# Changing an antibody's interface with RuvC

A glutamate on a helix of RuvC, the bacterial enzyme that cuts Holliday junctions, sits between two aromatic rings and a serine of the starting antibody. We follow changes to that antibody's heavy chain (HC) and light chain (LC). Every structure and every verdict on binding here comes from computation, not experiment.

Target: MRVIGIDPGTIVCGYGIVEKGPRNTLAHIHSGEIKLKQKSTLQDRLKAVYDSLGSTIEEYSPDHLCLEKIFYHKSIRAAMTLGSVRGIVLLLAAEHNLPLFEYNSTELKMALTGYGRAEKGQVQEMVKIVLNLKTSHPKMSLDCSDALALCICHLNSMNNRM

Starting antibody: VH: QVQLKQSGPGLVQPSQSLSITCTVSGFPLSNYSFHWVRQSPGKGLEWLGVIFYSGKTYYNTPFTSRLSINKDNSKSQVFFKMNSLQSNDTAIYYCARSGSRNGSYIGYWGQGTLVTVSA VL: DILLTQSPVILSVSPGERVSFSCRASQSVSSRLHWYQQRTNGSPRLLIKYASTLADGIPSRFSGSGSGTDFTLSINSVESEDIADYYCQQAYQKPFTFGAGTKLELK

Numbering runs sequentially along each chain. Antibody residues carry HC or LC, and unprefixed residues belong to RuvC. The glutamate is E58, which lies under the heavy-chain loops along with H96, while the light chain covers R2, E19, I29 and D63. Each variant is made from, and compared with, the best design so far, called the template.

## HC G103S with LC S28L, R32L and Y92F

HC G103 grazes S61, and LC S28 grazes P22. LC R32 forms a salt bridge with D63, hydrogen-bonds to the S61 backbone and lies against the like-charged R2. LC Y92 packs on E19 and I29, with its backbone bonded to R2.

The variant scores far below the template and has no reliable pose. Leucine cannot replace arginine's polar bonds, a plausible cause, though the four changes cannot be separated.

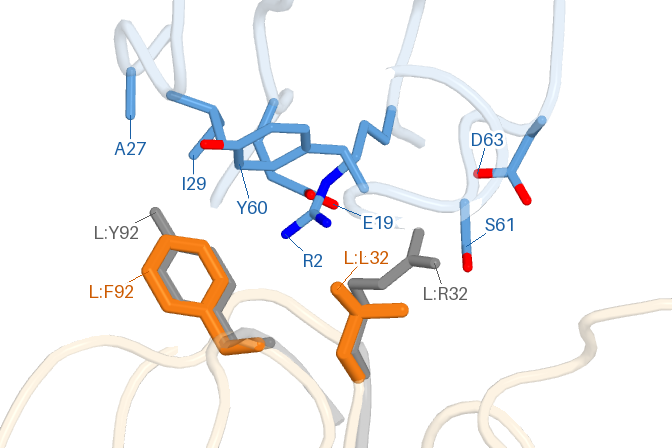
LC R32L and Y92F are overlaid on the template's pose near R2, E19, I29 and D63, with old side chains gray, new ones orange and target residues blue. Each close-up shows one of several predicted models, with close polar atoms joined by dashes; the text goes by what most predictions agree on, which may be fewer bonds.

## LC S31E

LC S31, in CDR-L1, has no lasting contact with RuvC.

The change is predicted to be beneficial, and this variant becomes the template. The glutamate makes no steady contact either, so the contacts leave the gain unexplained.

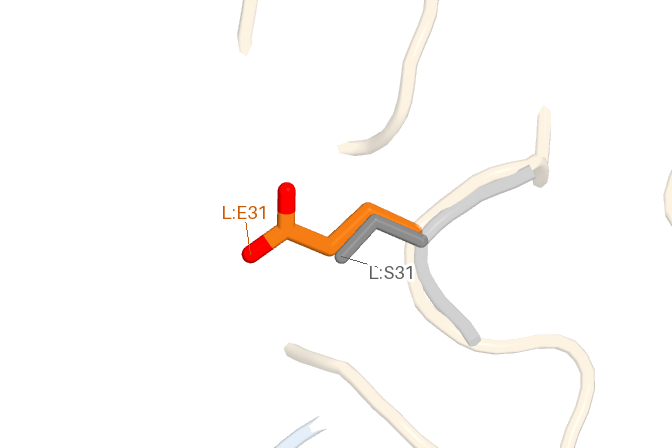
LC S31E is shown with no target residue near enough to draw.

## LC Y92D

LC Y92, in CDR-L3, rests on the strand residues E19 and I29.

With aspartate there, the antibody is predicted to bind far worse, and its placement becomes uncertain. This lone change probably removes useful packing while putting a negative charge beside E19.

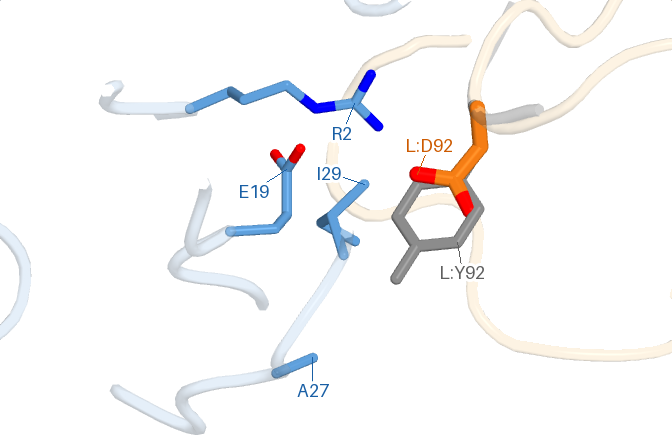
LC Y92D is overlaid on the template's pose beside R2, E19, A27 and I29.

## HC N102R with LC S28K and R32H

HC N102 packs on S61 and bonds to it through its own backbone. LC S28 skims P22, and LC R32 pairs with D63.

This combination ranks far lower, with no dependable pose. Histidine is shorter than arginine and mostly uncharged, so it may lose the D63 bridge. Crowding by the new HC arginine is also possible.

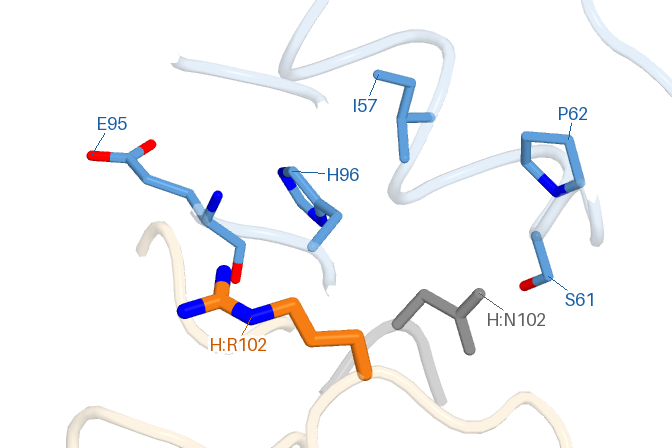
HC N102R is overlaid on the template's pose near I57, S61 and H96.

## HC Y53H and K56R

In CDR-H2, HC Y53 packs on E58 and H96 and hydrogen-bonds to H96. HC K56 hydrogen-bonds to S55.

The pair comes out ahead in the prediction and is carried forward. HC H53 keeps only the H96 packing, while HC R56 lies on S55 and forms a salt bridge with E58. Arginine's long reach and broad charged tip plausibly suit this acidic helix, although neither change is tested alone.

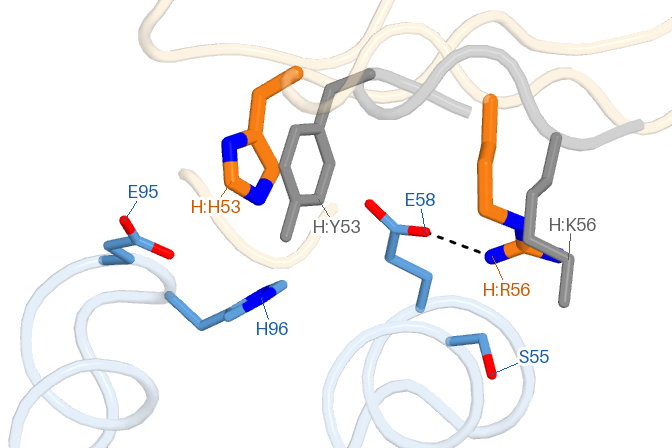
HC Y53H and K56R appear with S55, E58, E95 and H96.

## HC F52G with LC S28D, Y92P and K94R

HC F52 packs on E58, and LC K94 bonds to the E59 backbone. LC S28 sits at the edge of P22, and LC Y92 covers E19 and I29.

The variant falls far behind in the prediction, and no trustworthy pose emerges. Losing an aromatic ring from each chain may be responsible, and proline also restricts a backbone that bonded to R2.

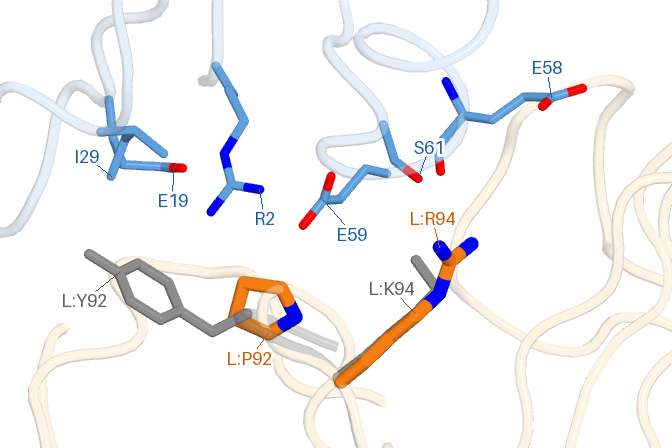
LC K94R and Y92P are overlaid on the template's pose near R2, E19, I29 and E59.

## HC G103F with LC S30H, R32I and Y50E

LC S30 hydrogen-bonds to E19 and the K20 backbone, and in this template LC R32 bridges both E19 and D63. HC G103 brushes S61, and LC Y50 brushes D63.

Together the changes are predicted to be strongly deleterious, leaving the pose unresolved. A likely contributor is that the acidic patch loses its positive partner just as another acid arrives nearby.

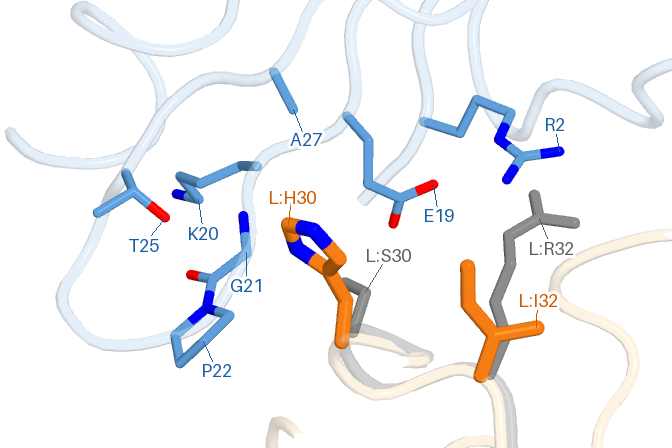
LC R32I and S30H are overlaid on the template's pose near R2, E19, K20 and P22.

## LC Y50M

LC Y50, in CDR-L2, only just reaches D63.

Methionine is predicted to be neutral, so the template stands. It makes no steady contact, suggesting that this ring contributes little to the interface.

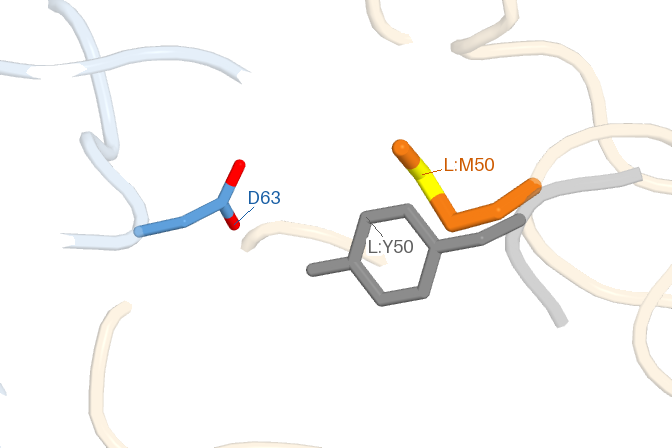
LC Y50M is shown with D63.

## HC R101L

HC R101, in CDR-H3, packs on E95 and N97 and bonds to the E95 backbone.

The variant ranks about level with the template and is not kept. Leucine packs on H96 instead. That nonpolar contact may offset the lost ones, and a positive charge seems unnecessary here.

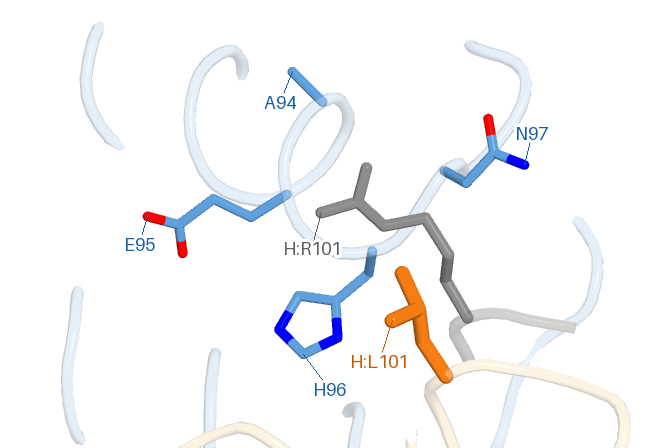
HC R101L appears beside A94, E95, H96 and N97.

## HC F52Y, S54M and G103N

HC F52 packs on E58, HC S54 hydrogen-bonds to it, and HC G103 lightly touches S61.

The score is essentially unchanged, and the template stays. HC Y52 preserves the ring contact, HC M54 trades the hydrogen bond for packing on the target's Y50, and HC N103 grazes E58 and S61. The serine's bond appears replaceable, at least in this combination.

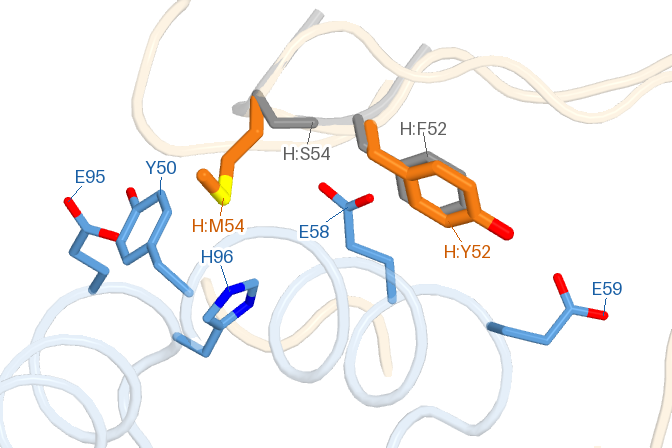
HC S54M and F52Y are shown with the target's Y50, E58, E59 and H96.

## HC R101M, G103S, S104H and G107A

All four lie in CDR-H3. HC R101 contacts E95 and N97, HC G103 and HC S104 skim S61, and HC G107 has no steady partner.

This variant scores above the template and replaces it. HC M101 packs on H96, and HC H104 bonds to the E58 backbone and packs on E59. HC S103 still only skims S61, and HC A107 stays clear of RuvC. Elsewhere, HC N102 gains packing on I57, while HC F52 and LC K94 pack on E59, the lysine losing its backbone bond.

Since a similar nonpolar swap at HC 101 was neutral, the histidine's added reach is an appealing explanation, but it is not isolated.

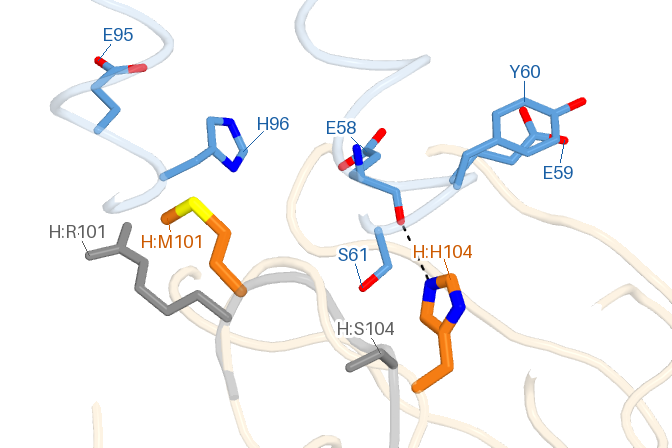
HC R101M and S104H are shown near E58, E59, S61 and H96, with the old antibody overlaid on the new pose.

## HC S54I and R56Q with LC Y92S

HC S54 hydrogen-bonds to E58. HC R56 forms a salt bridge with E58, packs on S55 and bonds to its backbone. LC Y92 lies on E19 and I29.

The result ranks much lower and cannot be placed with confidence. Glutamine gives up the charge and serine the ring, and either loss could matter.

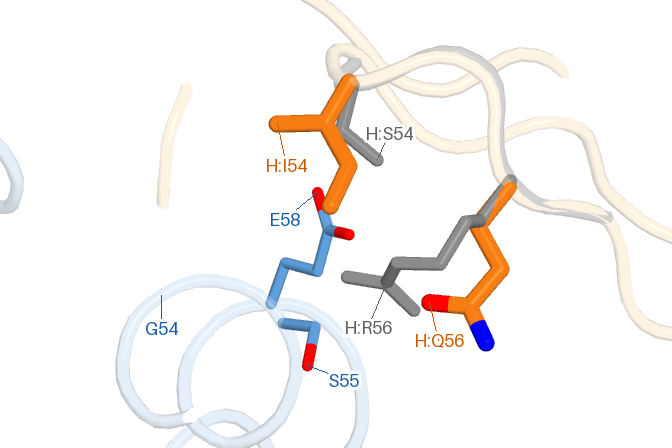
HC R56Q and S54I are overlaid on the template's pose beside G54, S55 and E58.

## HC F52T and I106L with LC Y92F and K94L

HC F52 packs on E58 and E59, and HC I106 has no steady contact. LC Y92 holds its usual place, and LC K94 now forms a salt bridge with E59.

This variant is predicted to bind much worse. LC F92 keeps the tyrosine's contacts, and HC L106 remains out of contact. HC T52 packs on and bonds to E58 but misses E59, LC L94 touches E59 without the salt bridge, and HC N102 leaves I57. A weaker hold on E59 is a reasonable suspect, though the lost tyrosine hydroxyl cannot be excluded.

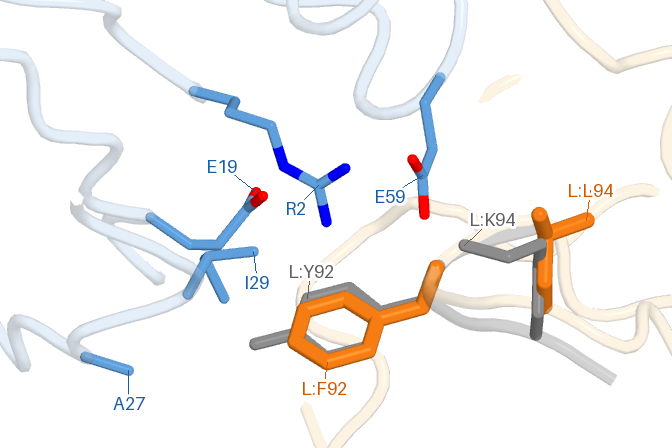
LC Y92F and K94L appear with R2, E19, I29 and E59.

## HC F34V, H53F and Y58L

HC H53 now packs on E58 and hydrogen-bonds to it. Neither HC F34 nor HC Y58 steadily touches RuvC.

The trio ranks higher and is kept. HC F53 packs on both E58 and H96, HC L58 reaches E59, and HC V34 makes no steady contact. HC R56 adds a salt bridge with D51 and packing on G54. HC N102 bonds to H96 but leaves I57, and HC F52 leaves E59. Broader coverage of the helices may explain the gain, with credit shared among the changes.

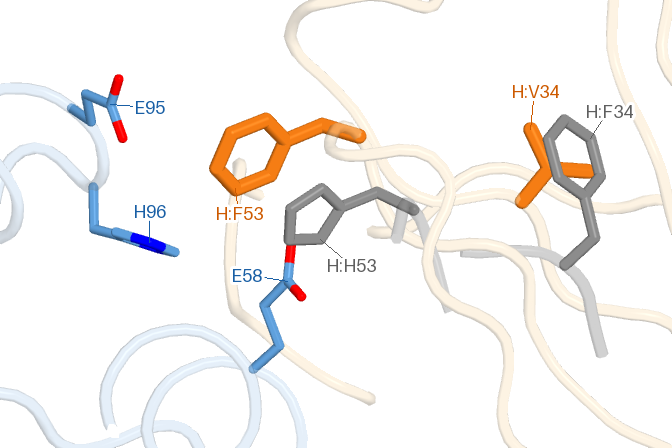
HC H53F and F34V are shown with E58, E95 and H96.

## The resulting design

That variant is the best overall, scoring far above the start with a confidently predicted interface. It carries HC F34V, Y53F, K56R, Y58L, R101M, G103S, S104H and G107A, plus LC S31E, which now packs on P22.

Final antibody: VH: QVQLKQSGPGLVQPSQSLSITCTVSGFPLSNYSVHWVRQSPGKGLEWLGVIFFSGRTLYNTPFTSRLSINKDNSKSQVFFKMNSLQSNDTAIYYCARSGSMNSHYIAYWGQGTLVTVSA VL: DILLTQSPVILSVSPGERVSFSCRASQSVSERLHWYQQRTNGSPRLLIKYASTLADGIPSRFSGSGSGTDFTLSINSVESEDIADYYCQQAYQKPFTFGAGTKLELK

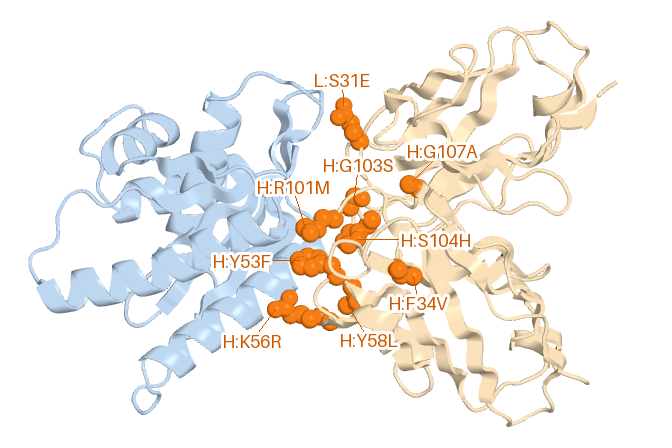
The final complex shows RuvC in pale blue and the antibody in pale orange, with side chains that differ from the start as orange spheres.

## What RuvC asks of a binder

The predictions favor positive side chains facing the site's acids: arginine at HC 56 for D51 and E58, arginine at LC 32 for E19 and D63, and lysine at LC 94 for E59. They favor aromatic rings at HC 52 and HC 53 against E58 and H96, and tyrosine at LC 92 over E19 and I29.

Around these, the best model places nonpolar side chains at HC 58 and HC 101. Its hydrogen bonds come from serines at HC 54 and LC 30, asparagine at HC 102 and histidine at HC 104. LC 50 and HC 101 tolerate nonpolar replacements.

The clearest thing to avoid is aspartate at LC 92, the only change predicted to be harmful on its own. Every variant that replaces LC Y92 or LC R32 scores far lower, as do those that remove the ring at HC 52 or the charge at HC 56. Most of that evidence comes from combined changes, so it suggests what to preserve without showing how much each residue contributes.